The target was a 4-oxalocrotonate tautomerase-like domain-containing protein.

Target sequence: MPIIDVYASADLFPAGTDRQLAEALTQAVLRAEGVATPSPVHLDNTAAYIHRLPPEAVHTARAGGARTVRIQVLTPPGVLDRAGQKRLVAEATEIVAKVSGDPSQAARTWVLLTEAAEGGWGIAGTAFGREEFAALAAKTS

Starting minibinder sequence: SKQEEDDFIYMVLTYIYAMLKAQYEYGDERVAFSEKYLAIIGNGMEKALAKGKYPPKLQEIMRKVLAMVRKVRAAQ

The predicted pose of the binder on its target:
């Protein structure tokens, strides 16, 4: 159920490539989670949001108009193991370079992995923590 | 619908399985199920599999979850 946010200056990716970028990133997250055969619910609940910013809204401490890409990935806790983290960071960076059409973009890409706190994963009005996960497993009986 | 419920259960069980693996392989305390919750999950999977009313892919993940619960409990 990962949520992906991409932040970049609007001119870094060719017009009309947002769909390609979002599709590639959501598939990379599913691979990194070890989901070999994603269900329709996995597909419906793995989302990417593409935020094209005005160039002047992207700054580093060195300069405005910076050509950096920031990818923020939010997951429930524990769903990415260490190998999954390494894979996702590498593949997401490669995807950005490919879709931008600029191999040097890899060096200016940040992929930041964060996990929700216990009880902080809200789906359809339910805040899921270990209790809610366990209760759902019990209800299948 | 029944299909939507089964799909949601499947997704949740895949996350439970990932959390159990993290607990078992790394001792990851952030997702560690207490003995109380391990028992609840294990009993739920045993009862669900005994009824046999779920699709094969759902039964497969239920078996994986149950096996992992047992591994975690044995290691404690």
């Amino acid at each position: 159920m990962p949520i992906i946010d991409v932040y970049a200056s609007a001119d870094l990716f060719p017009a009309g490539t947002d769909r390609q970028l979002a599709e590639a990133l959501t598939q990379a997250v599913l691979r990194a989670e070890g989901v070999a055969t994603p269900s329709p619910v996995h597909l419906d609940n793995t989302a990417a949001y593409i935020h094209r910013l005005p160039p002047e809204a992207v700054h580093t401490a060195r300069a405005g108009g910076a050509r950096t890409v920031r990818i923020q990935v939010l997951t429930p806790p524990g769903v990415l193991d260490r190998a999954g983290q390494k894979r996702l960071v590498a593949e997401a960076t490669e995807i950005v370079a490919k879709v931008s059409g600029d191999p040097s973009q890899a060096a200016r890409t940040w992929v930041l992995l964060t996990e929700a706190a216990e009880g902080g994963w809200g789906i359809a009005g339910t805040a899921f923590g270990r209790e809610e996960f366990a209760a759902l497993a019990a209800k299948t009986s | 619908s029944k299909q939507e419920e089964d799909d949601f259960i499947y997704m949740v069980l895949t996350y439970i399985y990932a959390m159990l693996k993290a607990q078992y392989e790394y001792g990851d305390e952030r997702v560690a199920f207490s003995e109380k919750y391990l028992a609840i999950i294990g009993n739920g999977m045993e009862k669900a599999l005994a009824k046999g009313k779920y699709p094969p892919k759902l039964q497969e993940i239920m078996r994986k979850v149950l096996a992992m619960v047992r591994k975690v409990r044995a290691a404690q």

All structures, and every judgment of whether a mutation strengthened, weakened or preserved binding, came from computation rather than measurement.

## Candidate 1: Y26R

Introduced into the starting design, Y26R produced a predicted gain in binding and was carried forward. The tyrosine, in the binder's first helix, had rested against target D81. Arginine kept that contact and added a hydrogen bond to the backbone of target G78. This bond, together with a positive charge near the aspartate, probably outweighed the loss of binder Y10's contact with target S39 and binder T14's hydrogen bond to target H42.

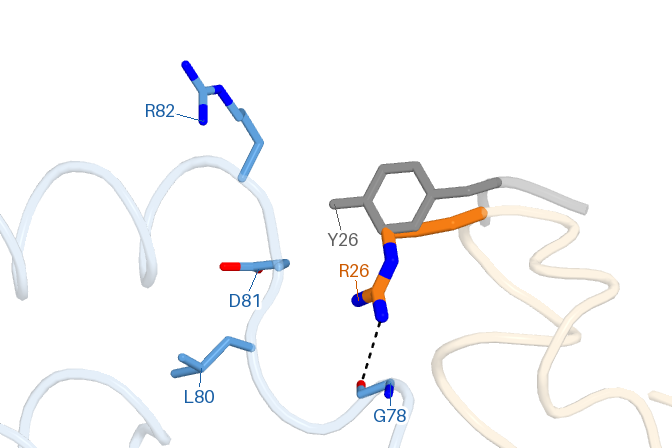
Y26R, with the old side chain in gray, the new one in orange, and target G78, L80, D81 and R82 in blue. Each close-up shows one of several predicted models, with close polar atoms joined by dashes; the text counts only contacts that most of the models share.

## Candidate 2: K21R

With K21R, affinity was expected to stay at the level of the best design so far, and the mutation was not kept. Neither lysine nor arginine made a lasting contact with the target from this first-helix position, which probably explains why exchanging one positive side chain for another mattered so little.

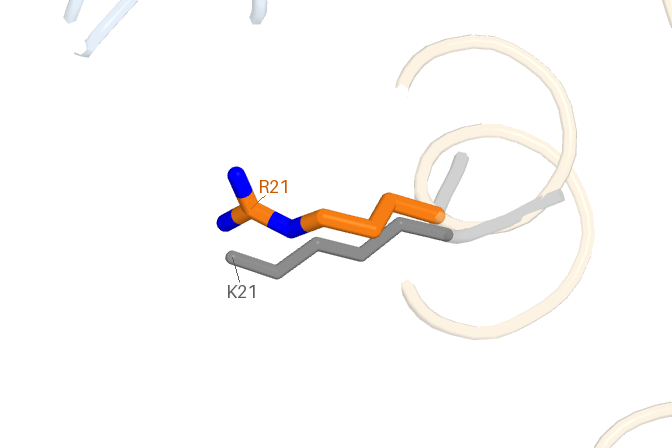
K21R, with no target residue near enough to be drawn.

## Candidate 3: I16W

The I16W variant's predicted affinity fell far below that of the best design so far. Isoleucine in the first helix had lain against target F133. Tryptophan also reached target A134, L136 and A137 and hydrogen-bonded to the F133 backbone. Other first-helix contacts appeared, but binder F33, A48 and K51 stopped packing against target F133, T140 and S141, respectively. The bulky ring may have wedged the binder's loop and second helix away from the target.

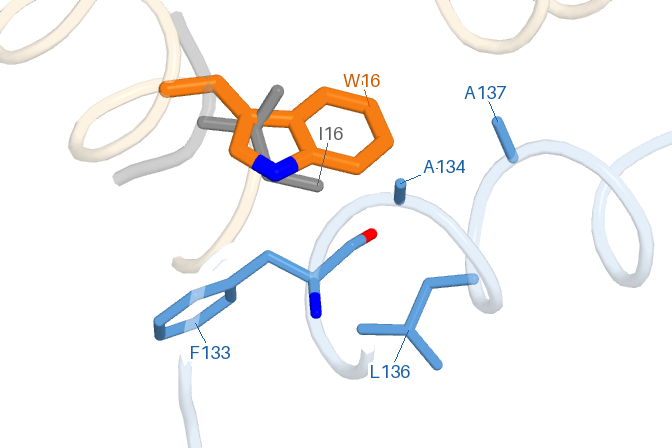
I16W beside target F133, A134, L136 and A137.

## Candidate 4: Y37E

Y37E was computationally classified as affinity-neutral, leaving the best design so far unchanged. The second-helix tyrosine had contacted target E131 and A134, whereas glutamate contacted R130 and A134. Binder R30 gained a backbone hydrogen bond to target R130, and binder F33 lost touch with target F133. An acidic side chain near an arginine may have offset the loss of aromatic surface.

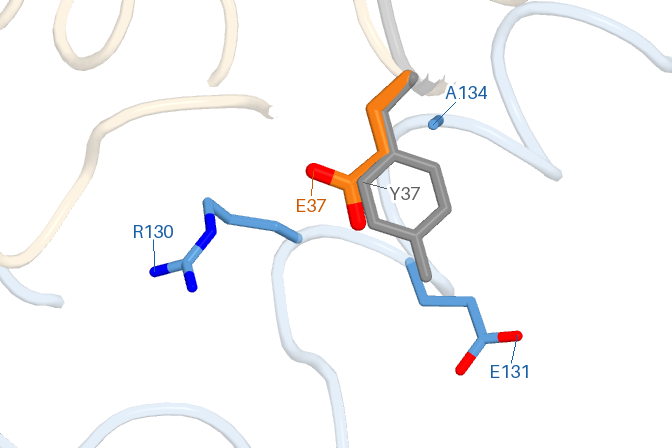
Y37E with target R130, E131 and A134.

## Candidate 5: A18F

By the model's reckoning, the A18F variant bound about as well as the best design so far, and it was not adopted. Both alanine and phenylalanine met target V79 from the first helix, and binder Y15 gained a contact with target F133. The site apparently had room for a ring but offered it no additional partner.

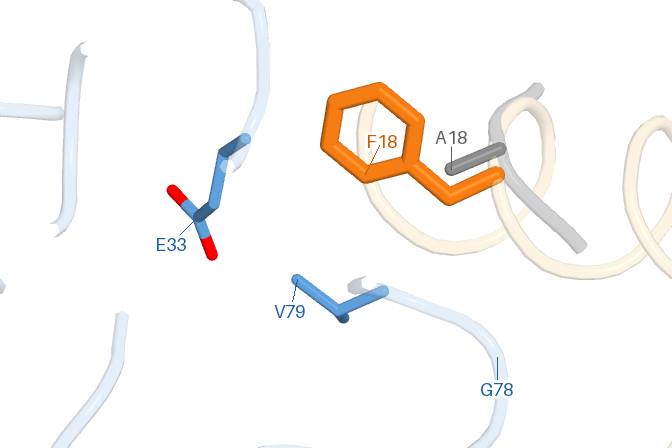
A18F near target E33, G78 and V79.

## Candidate 6: M19F

Placed in the best design so far, M19F produced a predicted loss in binding. Methionine in the first helix had touched target F133. Phenylalanine kept that contact and added target P76, but binder F33 lost its own contact with target F133. The rigid ring may have fitted this shared hydrophobic site less comfortably than the flexible methionine.

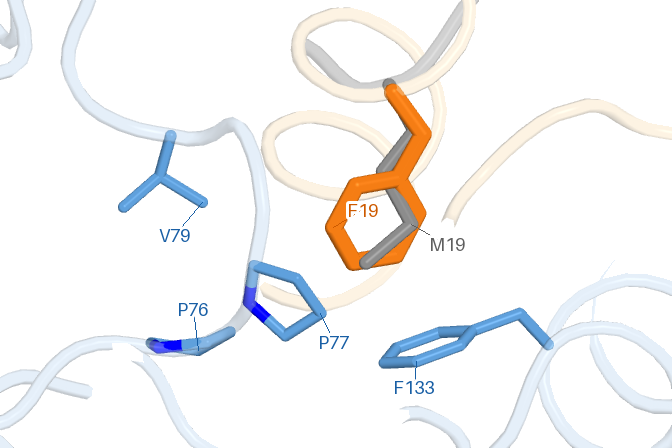
M19F among target P76, P77, V79 and F133.

## Candidate 7: T14S

In the case of T14S, affinity was predicted to hold steady, so the best design so far kept its threonine. Both side chains only grazed target H42 from the first helix, suggesting that threonine's extra methyl group contributed little. Binder A48 lost its contact with target T140 at no evident cost.

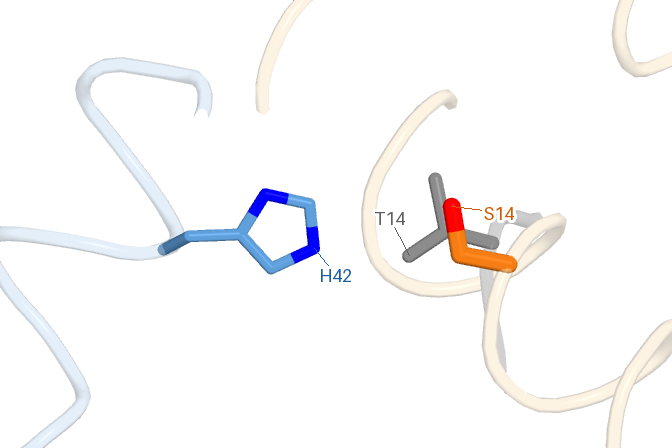
T14S next to target H42.

## Candidate 8: F33Y

The F33Y variant's modelled affinity decreased relative to the best design so far. Phenylalanine, in the loop between the first two helices, had contacted target R130 and F133, but tyrosine retained only R130. Binder F8, V12 and I40 also lost contacts with target F128, F133 and A134, respectively, despite gains around target H42 and E33. The added hydroxyl may have unsettled the nonpolar packing in this version of the binder.

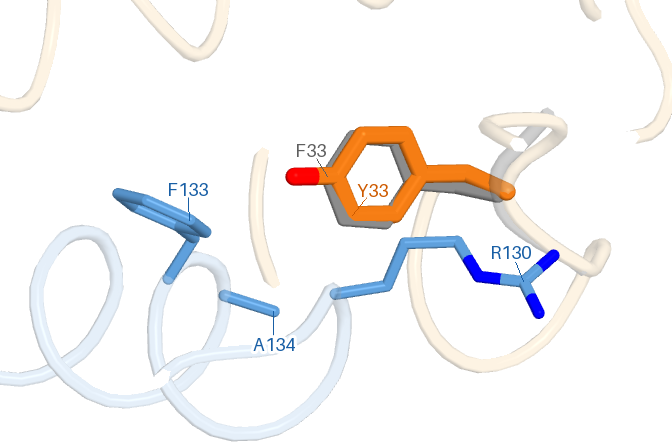
F33Y with target R130, F133 and A134.

## Candidate 9: V12K

The model rated the V12K variant a weaker binder than the best design so far. Valine in the first helix had sat against target F133 and L136, while lysine touched only L136. Nearby, binder F8 gave up target F128 and L136 for V41. A long, charged side chain was probably a poor match for this hydrophobic patch.

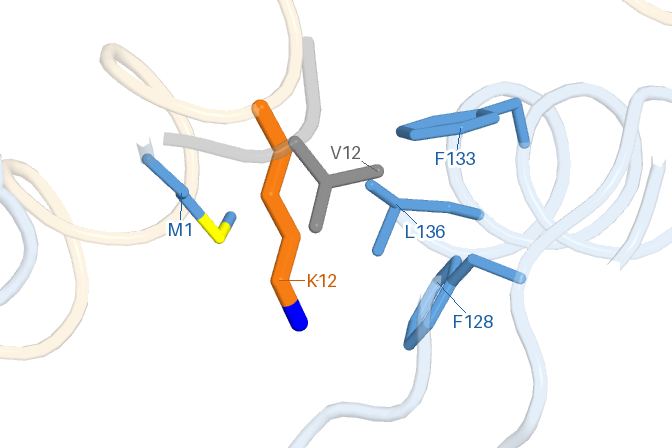
V12K among target M1, F128, F133 and L136.

## Candidate 10: A48L

Introducing A48L into the best design so far led to a computed loss in binding. Leucine touched target T140 from the second helix, just as alanine had. Although binder T14 and Y15 gained contacts, binder K47, F33 and F8 parted from target S141, F133 and F128, respectively. The larger side chain may have shifted the helix without finding a new partner of its own.

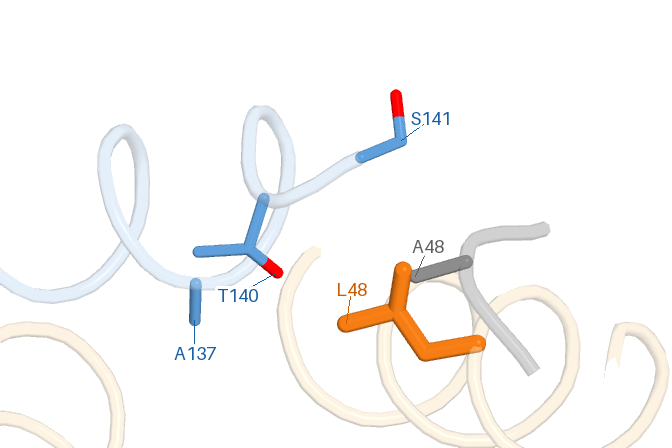
A48L beside target A137, T140 and S141.

## Candidate 11: D28T

With D28T, affinity was expected to drop below that of the best design so far. The loop aspartate had only brushed target G78, and threonine made no persistent contact. These contacts did not explain the loss, though an effect on loop shape was possible.

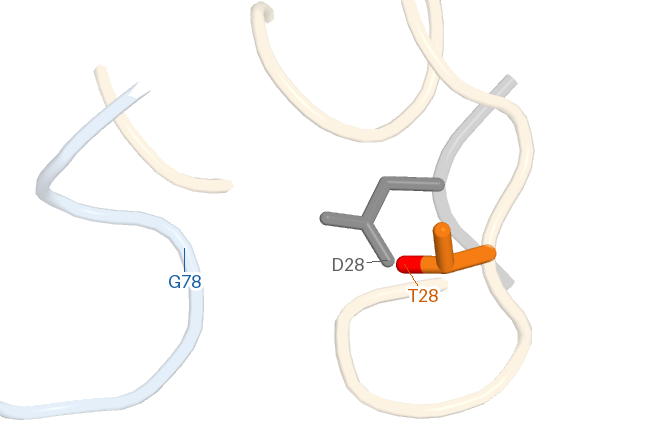
D28T near target G78.

## Candidate 12: R30W

The R30W variant's predicted affinity decreased sharply against the best design so far. The loop arginine had formed a salt bridge with target E115, which uncharged tryptophan cannot do. The variant could not be placed reliably on the target, so its contacts were uncertain, but removal of the charge pair was a likely cause.

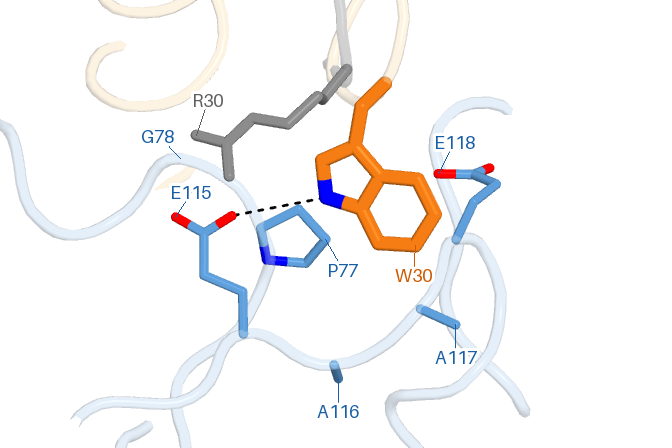
R30W with target P77, G78, E115 and E118 among the residues drawn.

## Candidate 13: G44A

G44A was computationally classified as affinity-enhancing and joined Y26R in the best design so far. Glycine in the second helix had made only glancing contact with target A137, A138, T140 and S141. Alanine settled against target A138, while binder K51 stopped packing against target S141. The methyl group probably filled a small gap between binder and target, and alanine's greater preference for helices may also have helped.

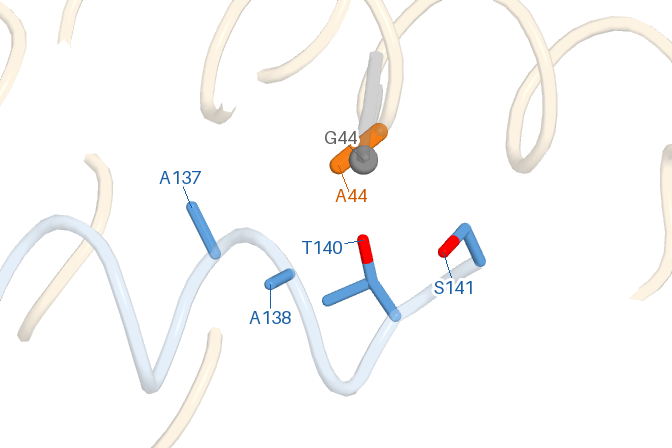
G44A facing target A137, A138, T140 and S141.

## Candidate 14: A18P

According to the model, the A18P variant was about as good a binder as the best design so far, and it was not retained. Proline kept alanine's contact with target V79. Elsewhere the first helix traded contacts with target F128, F133 and P76 for ones with S39, H42 and E33. Proline often disrupts helices, but no net penalty was apparent here.

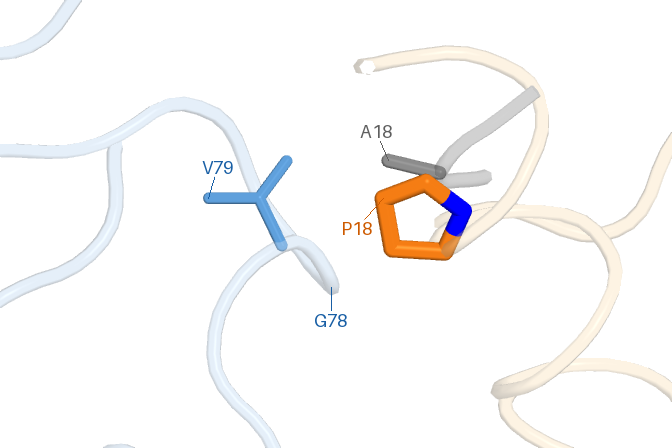
A18P beside target G78 and V79.

## Candidate 15: F33Y

Introduced into the best design so far, which now included G44A, F33Y produced no net change in predicted binding and was set aside. Tyrosine again kept target R130 and lost F133, but this time it also hydrogen-bonded to the R130 backbone. First-helix contacts were both gained and lost. The new bond may have offset the cost seen earlier, suggesting that this mutation's effect depended on the rest of the binder.

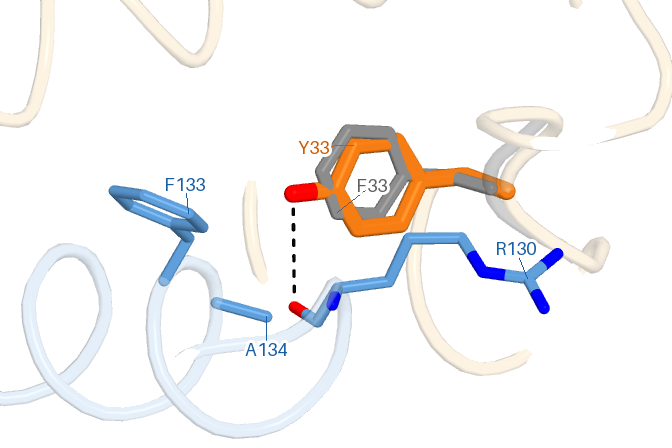
F33Y alongside target R130, F133 and A134.

## Candidate 16: R30Y

With R30Y, affinity was expected to fall far short of the best design so far. Tyrosine leaned on target P77 in place of arginine's salt bridge with target E115. Binder R26 took over E115 while losing its hydrogen bond to target G78, and binder K21 paired with target D81. Contacts with target F128 and F133 were also lost. Taken with R30W, this suggested that the charge pair was needed at position 30 itself, perhaps to anchor the loop.

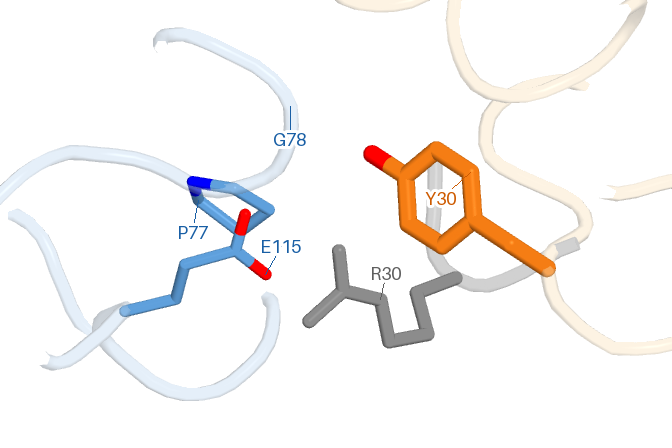
R30Y with target P77, G78 and E115.

## Candidate 17: K51T

The K51T variant's computed affinity decreased compared with the best design so far. The second-helix lysine had been in only marginal contact with target S141, and the shorter threonine had no regular partner. Binder M19 gained a contact with target P77. These small changes gave no clear reason for the decline.

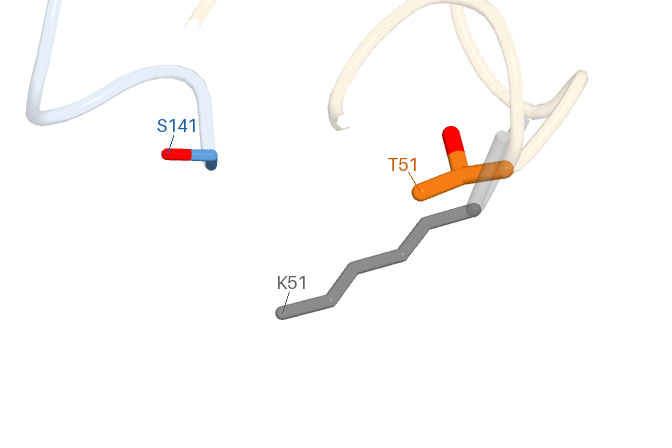
K51T near target S141.

## Candidate 18: A32G

The prediction classed A32G as affinity-neutral, and the best design so far stood. The loop alanine had made a backbone hydrogen bond to target R130, which glycine merely skimmed. The first helix lost contacts with target F128, F133 and P76 but gained others with H42, E33 and V79, which may have compensated.

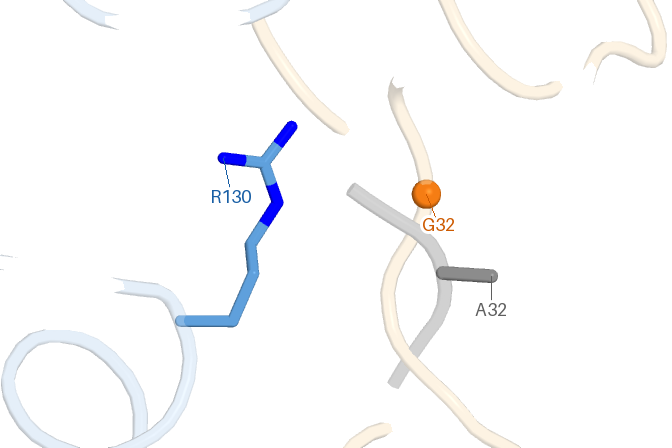
A32G next to target R130.

## Candidate 19: M19Y

By the model's reckoning, the M19Y variant was a stronger binder than the best design so far, and it was kept. Where methionine had contacted only target F133, tyrosine spanned P77, E118, R130 and F133. Binder D7 gained target S39 and P40, binder M11 exchanged target N45 for H42, and binder V12 lost target F133. Since phenylalanine had lowered predicted binding, the hydroxyl may have suited the polar rim formed by target E118 and R130. However, no hydrogen bond was identified, and M19F had been tried before G44A was present.

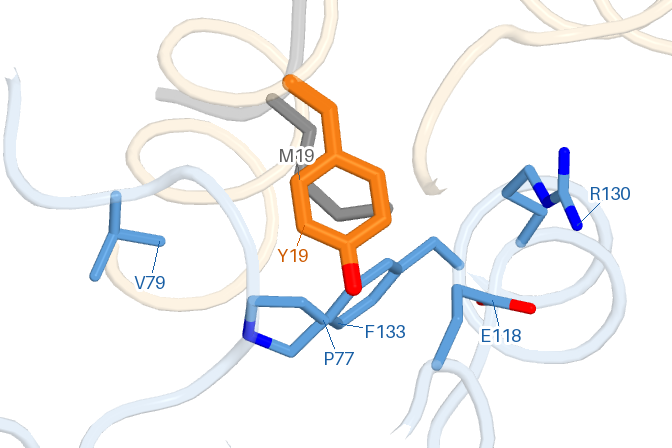
M19Y among target P77, V79, E118, R130 and F133.

## Final design and target preferences

The best design overall carried Y26R+G44A+M19Y. It was predicted to bind far better than the starting design, and its interface was modelled with confidence.

Final sequence: SKQEEDDFIYMVLTYIYAYLKAQYERGDERVAFSEKYLAIIGNAMEKALAKGKYPPKLQEIMRKVLAMVRKVRAAQ

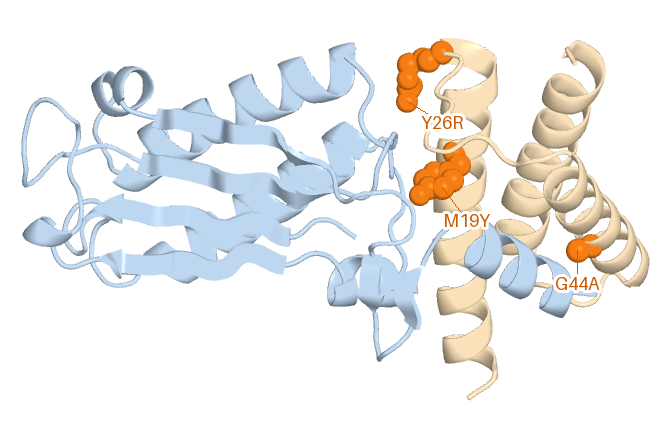
The final complex, with the target in pale blue, the binder in pale orange and the Y26R+G44A+M19Y side chains as orange spheres.

The predictions favored a first helix with a largely hydrophobic face, in which binder F8, V12 and I16 covered target F128, F133 and L136. Binder Y15, never varied, hydrogen-bonded to target M1 and E33. Tyrosine was preferred at binder position 19, where nonpolar and charged target residues met. Arginine was favored at position 26, beside target G78 and D81, and especially at position 30, opposite target E115. In the second helix, alanine suited positions 44 and 48, close to target A138 and T140.

The predictions argued most strongly against an aromatic replacement for binder R30 or tryptophan at position 16. They also disfavored lysine at 12, phenylalanine at 19, leucine at 48 and threonine at 28 or 51, while tyrosine at 33 was neutral at best. Binder positions 14, 18, 21, 32 and 37 tolerated the mutations tried without benefit. Overall, the models favored side chains matched to the local space and charge over bulk that merely added contacts.